Scientist: The target is a HEAT repeat domain-containing protein from Candidatus Micrarchaeota, possibly just one domain of it. The site lies across its helices, and the binder is a 124-residue nanobody.

Target sequence: MSSAIGLKKDKLTAELKDADKRIKLARKGDYIALLKFIDNNSVSPEDKYSSILELLKITNSRQVGFRGLEYLISCINSKYSEEERMDRMRTMLKEIISQQLNSPMVRKAALAELETIG

Starting nanobody: QVQLVESGGSLVQPGGSLRLSCAASGRTLRFYPIGWFRQAPGKEREFVAAIGWLSGDTNYADSAKGRFTLSRDNTKNTVYLQMNSLKPDDTAVYYCAANLNFLNVRDEEEYKYWGQGTQVTVSS

This is the structural model for those sequences.
């Protein structure tokens, strides 16, 4: 039996799709990892959305939180009609607000966005 | 519907500075990444810079790095492009545009809403 197992594969994608690793990444606040995950064209848009949504519920990083929130809202803008966007945004923002205990700044940002929606 | 209005284009000398503004009319720029593009006479339109609405993350074309600074004031519903050390090659009509997502920000086909442009001329 030979060869080292490839341990340097796309760590970013694996960490954000795996719940335990996502928790570790959220604690690190690794903004560069988030950017690489978003730019990874091998990850489906649905997987990106769901992974980043779960990350935003637990991250303690303002940078990760703001960029991730911007990404989720951008996805909703791209996917849904004007008629549907506000309900989708409200649902997503409320989910983050109810779950986010680690970063007052991320929770406050989500609340501000929710209040902007009329 | 997002309507974008550029302003601030002018004639300036080489080495001069100019600040362009991109203001939304009738709707907030919240939720829209904003990009700047430019088109010189006889050339294709090219990417200059883009900024995320909440993150403040920026992306600059190589020709703009170190000379241009993009900023965003959500309270005024306006994005600014500060252009320093201007050169004759910067002469163009400058357009702001809004994208529905912050992916492929250099790709003009991803931008759904466009302003009418503002002329910048750099000449002695």
């Amino acid at each position: 039996m030979s060869s080292a197992i490839g341990l340097k594969k796309d760590k970013l994608t694996a960490e954000l799709k795996d719940a335990d690793k996502r928790i570790k990444l959220a604690r690190k606040g690794d903004y560069i990892a988030l950017l690489k995950f978003i730019d990874n064209n091998s990850v489906s848009p649905e997987d990106k959305y769901s992974s980043i949504l779960e990350l935003l519920k637990i991250t303690n990083s303002r940078q990760v939180g703001f960029r991730g929130l911007e990404y989720l809202i951008s996805c909703i803008n791209s996917k849904y009609s004007e008629e549907e966007r506000m309900d989708r945004m409200r649902t997503m923002l409320k989910e983050i607000i109810s779950q986010q205990l680690n970063s007052p700044m991320v929770r406050k940002a989500a609340l501000a966005e929710l209040e902007t929606i009329g | 519907q997002v309507q974008l209005v550029e302003s601030g284009g002018s004639l300036v000398q080489p080495g001069g500075s100019l600040r362009l503004s991109c203001a939304a009319s009738g709707r907030t720029l919240r939720f829209y990444p904003i990009g700047w593009f430019r088109q010189a006479p006889g050339k294709e339109r090219e990417f200059v810079a883009a900024i995320g609405w909440l993150s403040g993350d920026t992306n600059y074309a190589d020709s703009a790095k170190g000379r241009f600074t993009l900023s965003r004031d959500n309270t005024k519903n306006t994005v600014y492009l500060q252009m320093n050390s201007l050169k004759p090659d910067d002469t163009a009509v400058y357009y702001c545009a809004a994208n529905l997502n912050f992916l492929n920000v250099r790709d003009e086909e991803e931008y759904k809403y466009w302003g009418q442009g503002t002329q910048v001329t750099v000449s002695s």

Colleague: Every structure and every shift in binding here comes from computation, not measurement. Numbering runs sequentially along each chain, with no antibody scheme.

Scientist: Is Ser55Gln with Asn101Tyr expected to enhance or reduce affinity?

Colleague: It is expected to reduce it sharply. In the starting binder, Ser55 in CDR2 rests against target Arg67 and hydrogen-bonds to target Glu70, while Asn101 in CDR3 touches target Ser74. The mutant has no reliable pose. Larger side chains may crowd these spots, but either change could be responsible.

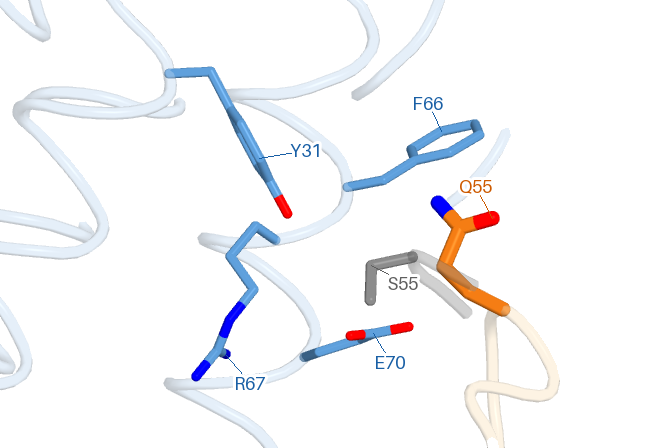
Ser55Gln near target Arg67 and Glu70, with the old side chain gray, the new one orange and target residues blue. The close-ups each come from a single predicted structure, whose polar contacts are dashed; the discussion ignores those that don't recur across predictions.

Scientist: What happens to binding with Phe31Asp, Gly52Lys, Leu100Glu and Leu103Ile?

Colleague: It likely drops a long way. Binder Phe31 and Leu103 originally lie against target Glu113 and Tyr71, respectively, while the other two positions only graze the surface. No convincing complex emerges. Putting an acid where a ring meets Glu113 could cause repulsion, though that is just one suspect.

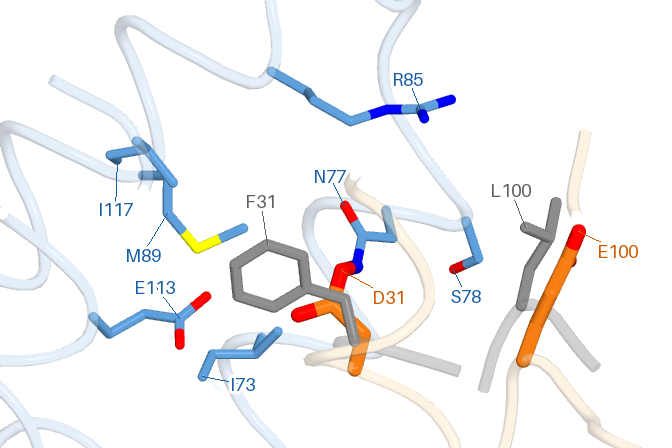
Phe31Asp and Leu100Glu, with target residues including Asn77, Arg85 and Glu113.

Scientist: Would Leu100Gln alone count as affinity-maturing?

Colleague: No, it erodes predicted affinity. Binder Leu100 only brushes target Asn77 and Arg85, and the mutant cannot be placed with confidence, so the contacts don't explain the loss.

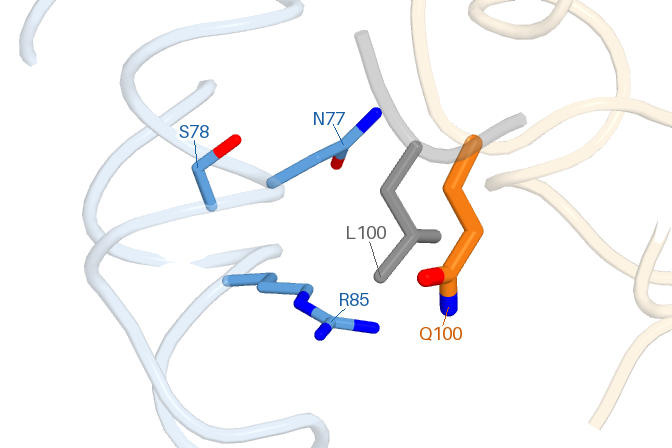
Leu100Gln beside target Asn77, Ser78 and Arg85.

Scientist: Is Leu54Ser favourable or unfavourable for binding?

Colleague: Strongly unfavourable, as modelled. This CDR2 leucine nestles against target Phe66 and Leu69 and makes a backbone hydrogen bond to target Glu70. With serine, the pose is uncertain. A small polar group probably cannot cover that hydrophobic patch.

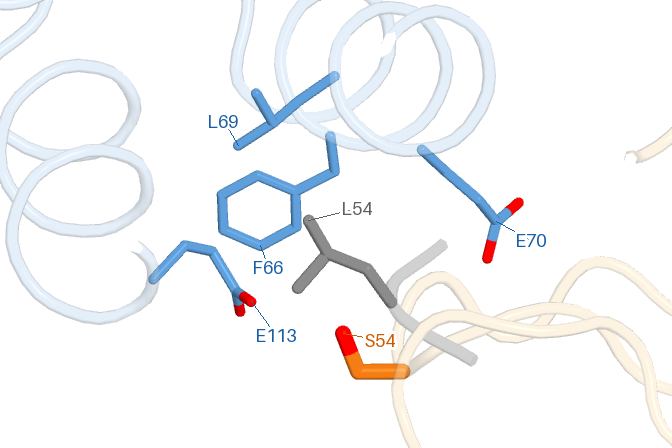
Leu54Ser laid onto the starting pose, near target Phe66, Leu69 and Glu70.

Scientist: Will Asp57Tyr with Phe102Met let the binder engage more strongly?

Colleague: Yes, in the prediction, and this mutant becomes the current lead. Binder Asp57 hardly reaches the target, whereas tyrosine packs against target Leu35 and Arg67. In CDR3, Phe102 leans on that same arginine, while Met102 makes a backbone hydrogen bond to target Ser74. The added packing and the new bond may both help, but their effects aren't separated.

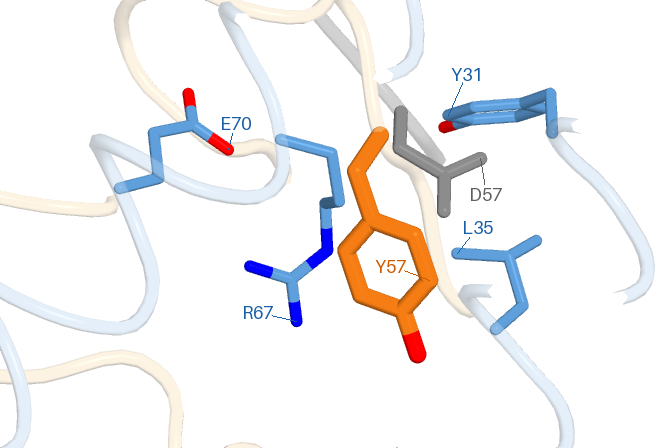
Asp57Tyr among target Tyr31, Leu35, Arg67 and Glu70.

Scientist: Building on that, should I prioritize Gly52Glu, Tyr57Asn, Leu100Val and Leu103Arg?

Colleague: No, predicted binding falls steeply. In the current lead, Leu103 sits against target Tyr71, Ser74 and Cys75, Leu100 has a backbone hydrogen bond to target Asn77, and Gly52 skims target Glu70. The mutant lacks a dependable pose. An acid near Glu70, a charge in Leu103's niche and the loss of the binder's Tyr57 ring are all plausible costs.

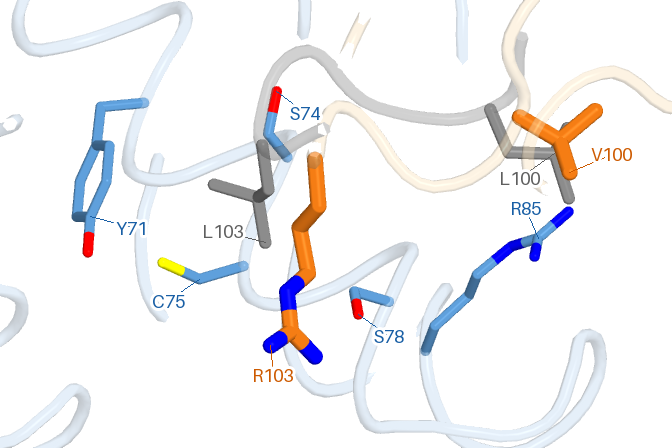
Leu103Arg and Leu100Val laid onto the current lead's pose, near target Tyr71, Ser74, Cys75 and Arg85.

Scientist: Is Tyr57Met expected to be affinity-enhancing or affinity-reducing?

Colleague: Expected to be greatly reducing. The tyrosine's packing with target Leu35 and Arg67 gives way to an unresolved pose. Methionine is hydrophobic too, but a flexible chain may be a poor substitute for a flat ring against arginine.

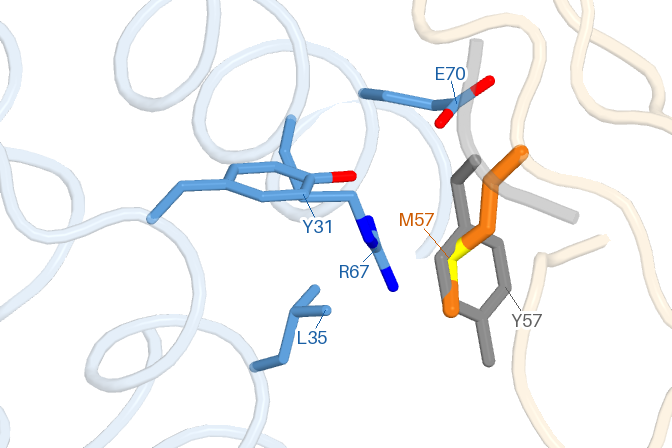
Tyr57Met with target Tyr31, Leu35, Arg67 and Glu70.

Scientist: How does binding respond to Trp53Tyr plus Leu100Tyr?

Colleague: It likely goes down. Binder Tyr53 retains tryptophan's contacts with target Glu70 but loses the packing on target Ile73 and the hydrogen bond to target Glu113. Binder position 100 keeps its backbone bond to target Asn77. That points toward the smaller ring at 53, without isolating it.

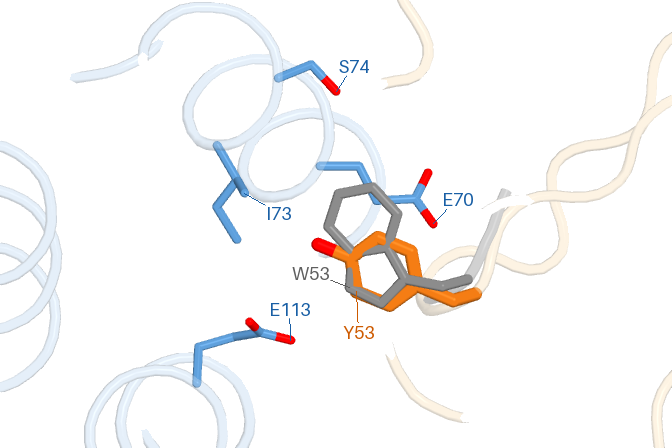
Trp53Tyr beside target Glu70, Ile73, Ser74 and Glu113.

Scientist: Would Arg30Tyr, Ser55Asp, Gly56Asp and Asn101Thr together mature affinity?

Colleague: No, computed affinity erodes badly. In the current lead, Arg30 hydrogen-bonds to target Thr116 and Asn101 touches target Ser74, while Ser55 bonds to target Glu70 and Gly56 grazes it. The mutant has no trustworthy placement. Two new carboxylates beside that glutamate could repel it, although the other changes may contribute.

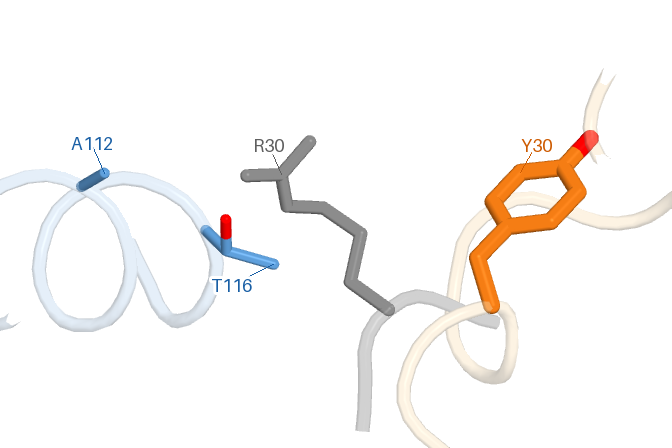
Arg30Tyr overlaid on the current lead's pose, near target Ala112 and Thr116.

Scientist: Tell me whether Pro33Ala, Gly52Ala, Leu100Gln and Leu103Phe are favourable or unfavourable as a set.

Colleague: Favourable, by prediction, and all four pass into the current lead. Where binder Leu103 meets target Tyr71, Ser74 and Cys75, phenylalanine spans target Ile38, Arg67, Glu70 and Tyr71. Binder Gln100 keeps the backbone bond to target Asn77 and adds packing there. Elsewhere on the binder, Ala52 makes only glancing contact, Ala33 makes no lasting one, Met102 gains a backbone bond to target Arg67, and Trp53 lets go of target Glu70.

The phenylalanine ring may fill its niche better, but no single change can take the credit. Leu100Gln alone is predicted to hurt the starting design, so either its effect depends on its neighbours or the others outweigh it.

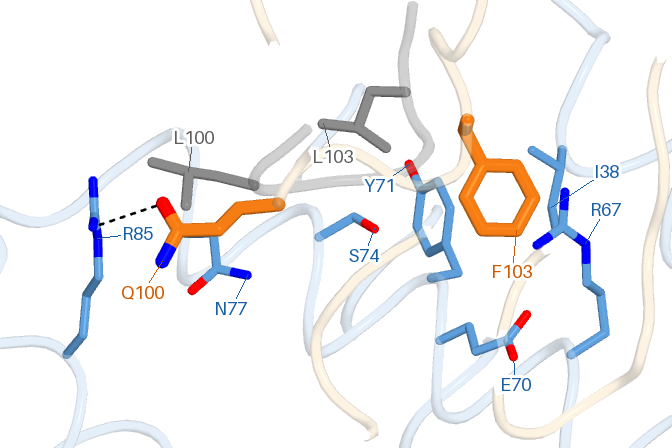
Leu103Phe and Leu100Gln, with target residues including Ile38, Arg67, Tyr71 and Asn77.

Scientist: Will Ser55Leu give a stronger hold on the target?

Colleague: No, a weaker one is predicted. Leucine still touches target Phe66 and Arg67, but merely rests against target Glu70, where serine makes backbone and side-chain hydrogen bonds. The binder also shifts its pose. A small hydroxyl seems to suit that carboxylate better than hydrophobic bulk does.

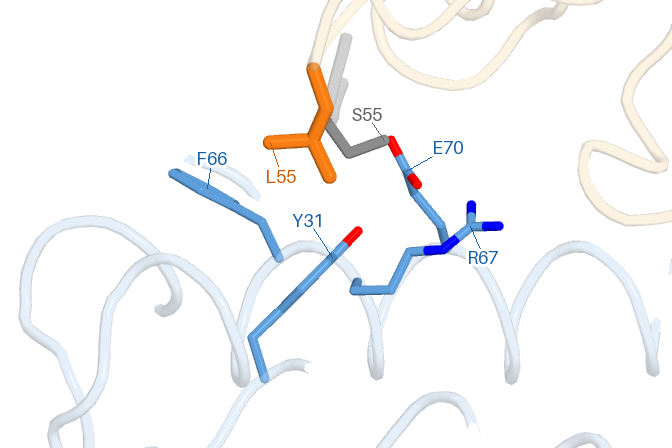
Ser55Leu next to target Phe66, Arg67 and Glu70.

Scientist: Does a mutant with Arg30Ser, Phe31Ile, Tyr32Leu and Gln100Arg deserve priority?

Colleague: No, modelled binding falls heavily. Binder positions 30 and 31 lose steady contact, including the ring's packing on target Ile73, Met89, Glu113 and Ile117. The pose moves, and binder Leu32 picks up target Ile73 and Ser74. Binder Arg100 keeps its backbone bond but sits near target Arg85. Lost CDR1 packing and repulsion between the arginines may both matter.

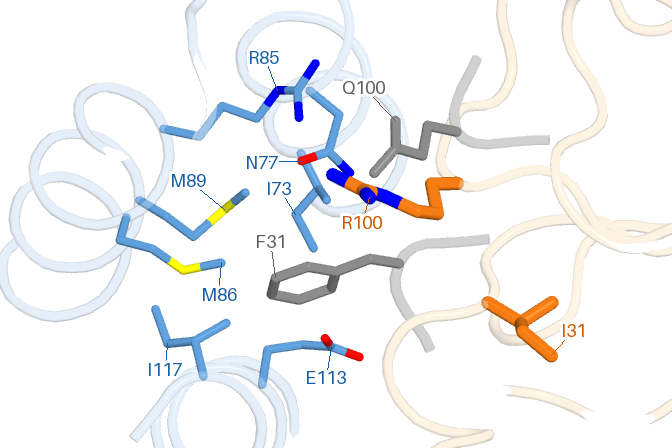
Gln100Arg and Phe31Ile, with target residues including Ile73, Asn77, Arg85 and Glu113.

Scientist: Should I expect Tyr57Arg to raise or lower affinity?

Colleague: Expect it to lower affinity substantially. The new arginine packs against and hydrogen-bonds to target Tyr31, but puts a positive charge beside target Arg67, the tyrosine's packing partner. Binder Leu54 also loses its backbone bond to target Glu70. Those costs presumably exceed the gain.

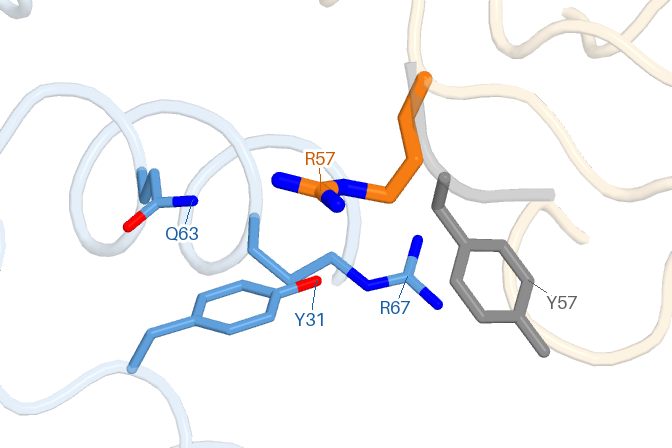
Tyr57Arg near target Tyr31, Gln63 and Arg67.

Scientist: What happens to binding in the Glu109Ser mutant?

Colleague: It likely goes up, making this the current lead. Neither residue at this CDR3 position has a steady contact with the target. Packing rearranges elsewhere: binder Phe31 trades target Met89 for Leu69 and Glu70, binder Arg30 packs against target Ala112 instead of Glu113, and binder Leu54 leaves target Leu69. The effect may be indirect, and the contacts don't establish a cause.

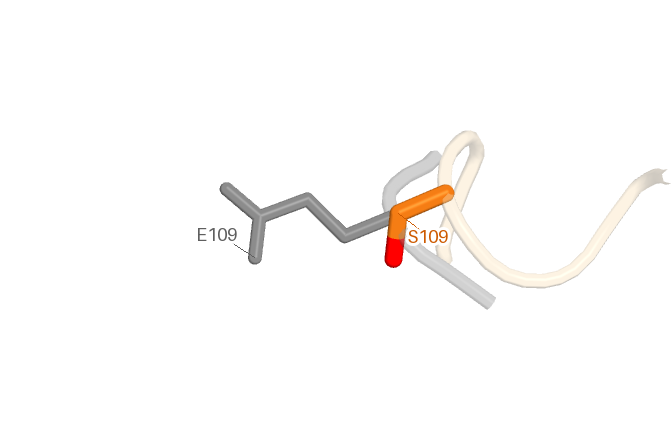
Glu109Ser, with no target residue close enough to draw.

Scientist: Would Phe31Arg with Gln100Ala be considered affinity-maturing?

Colleague: No, predicted affinity drops sharply. Binder Arg31 gains a salt bridge to target Glu113 and a hydrogen bond to target Thr116, but lacks the ring's packing on target Leu69 and Glu70. Meanwhile binder Arg30 loses its own salt bridge to Glu113, so one bridge replaces another. Binder Ala100 retains the backbone bond to target Asn77. I suspect the missing ring, though the changes come as a pair.

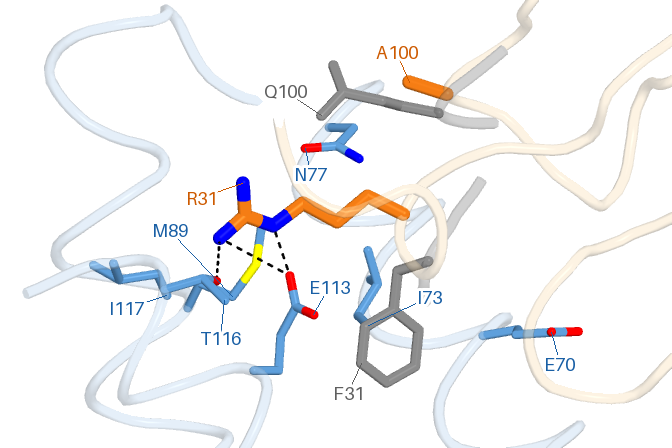
Phe31Arg and Gln100Ala, with target residues including Ile73, Asn77, Glu113 and Thr116.

Scientist: Is Ser55Asp on its own favourable or unfavourable?

Colleague: Very unfavourable, as computed. Serine's hydrogen bonding to target Glu70 gives way to no credible pose at all. Aspartate is fairly small, but its charged side chain cannot donate that hydrogen bond and probably repels the glutamate.

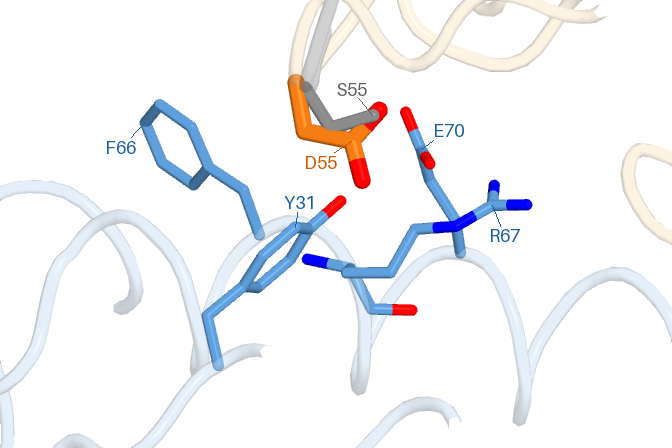
Ser55Asp laid onto the current lead's pose, beside target Phe66, Arg67 and Glu70.

Scientist: Will Tyr57Ala and Asn101Asp make the binder engage more strongly?

Colleague: No, less strongly in the prediction. Binder Ala57 still touches target Arg67, though with less surface to offer. Binder Asp101 loses asparagine's hydrogen bond to target Ser78 and only skims target Ser74. Either could account for the decline.

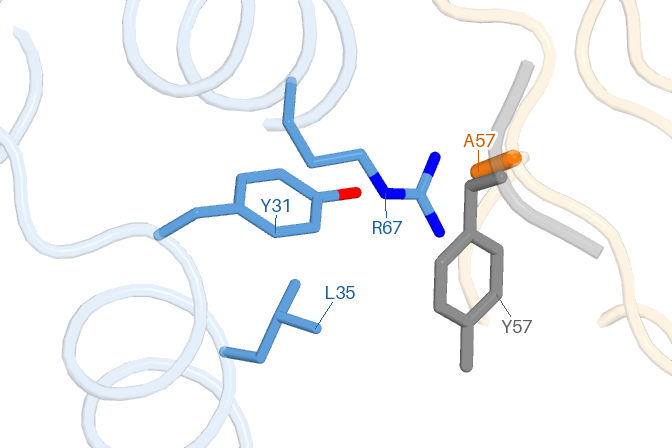
Tyr57Ala with target Tyr31, Leu35 and Arg67.

Scientist: Should I prioritize Met102Lys when choosing binders to make?

Colleague: No, binding is predicted to fall a great deal. Binder Met102 lies against target Glu70 and Ile73, with backbone hydrogen bonds to target Arg67 and Ser74. Lysine scarcely reaches the surface and forms no salt bridge with Glu70, and binder Gln100 loses its backbone bond to target Asn77. An uncharged side chain here may help seat the loop.

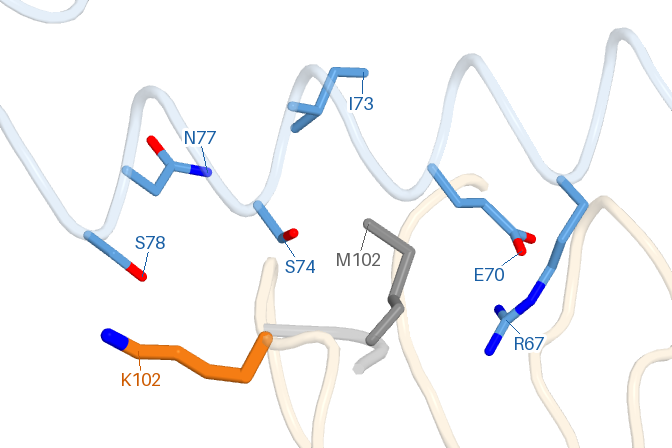
Met102Lys among target Arg67, Glu70, Ile73, Ser74 and Asn77.

Scientist: Which design comes out best overall?

Colleague: The one carrying Pro33Ala, Gly52Ala, Asp57Tyr, Leu100Gln, Phe102Met, Leu103Phe and Glu109Ser. It is predicted to bind far better than the start, with a confidently modelled interface.

Its sequence: QVQLVESGGSLVQPGGSLRLSCAASGRTLRFYAIGWFRQAPGKEREFVAAIAWLSGYTNYADSAKGRFTLSRDNTKNTVYLQMNSLKPDDTAVYYCAANQNMFNVRDESEYKYWGQGTQVTVSS

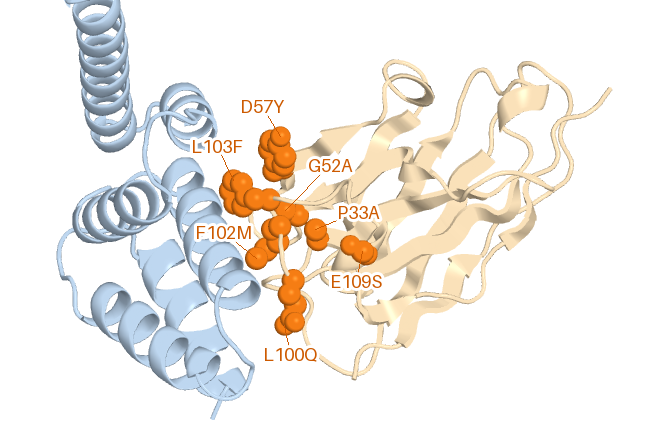
The whole final complex, with the target pale blue, the binder pale orange and side chains that differ from the start as orange spheres.

Scientist: So what does this target want from a binder?

Colleague: The predictions favour hydrophobic packing around hydrogen bonds to the target's helical stretch from Phe66 to Ser78. In CDR2, that means leucine at 54 against target Phe66, a small serine donor at 55 for target Glu70, and a tyrosine ring at 57 against target Arg67. In CDR1, they favour Arg30 pairing with target Glu113 and Phe31 covering target Leu69 and Ile73.

In CDR3, they favour uncharged Met102 against target Ile73, aromatic Phe103 by target Ile38 and Tyr71, and Asn101 bonding to target Ser78. Position 100 makes its backbone bond to target Asn77 with various side chains, and serine beats glutamate at binder position 109 for unclear reasons. The preferences at 30, 31, 101 and 103 are less certain, since they rest on combined changes.

The predictions argue against shrinking the packing residues, adding bulk at 55, charging 102, or placing like charges beside target Glu70 or Arg67.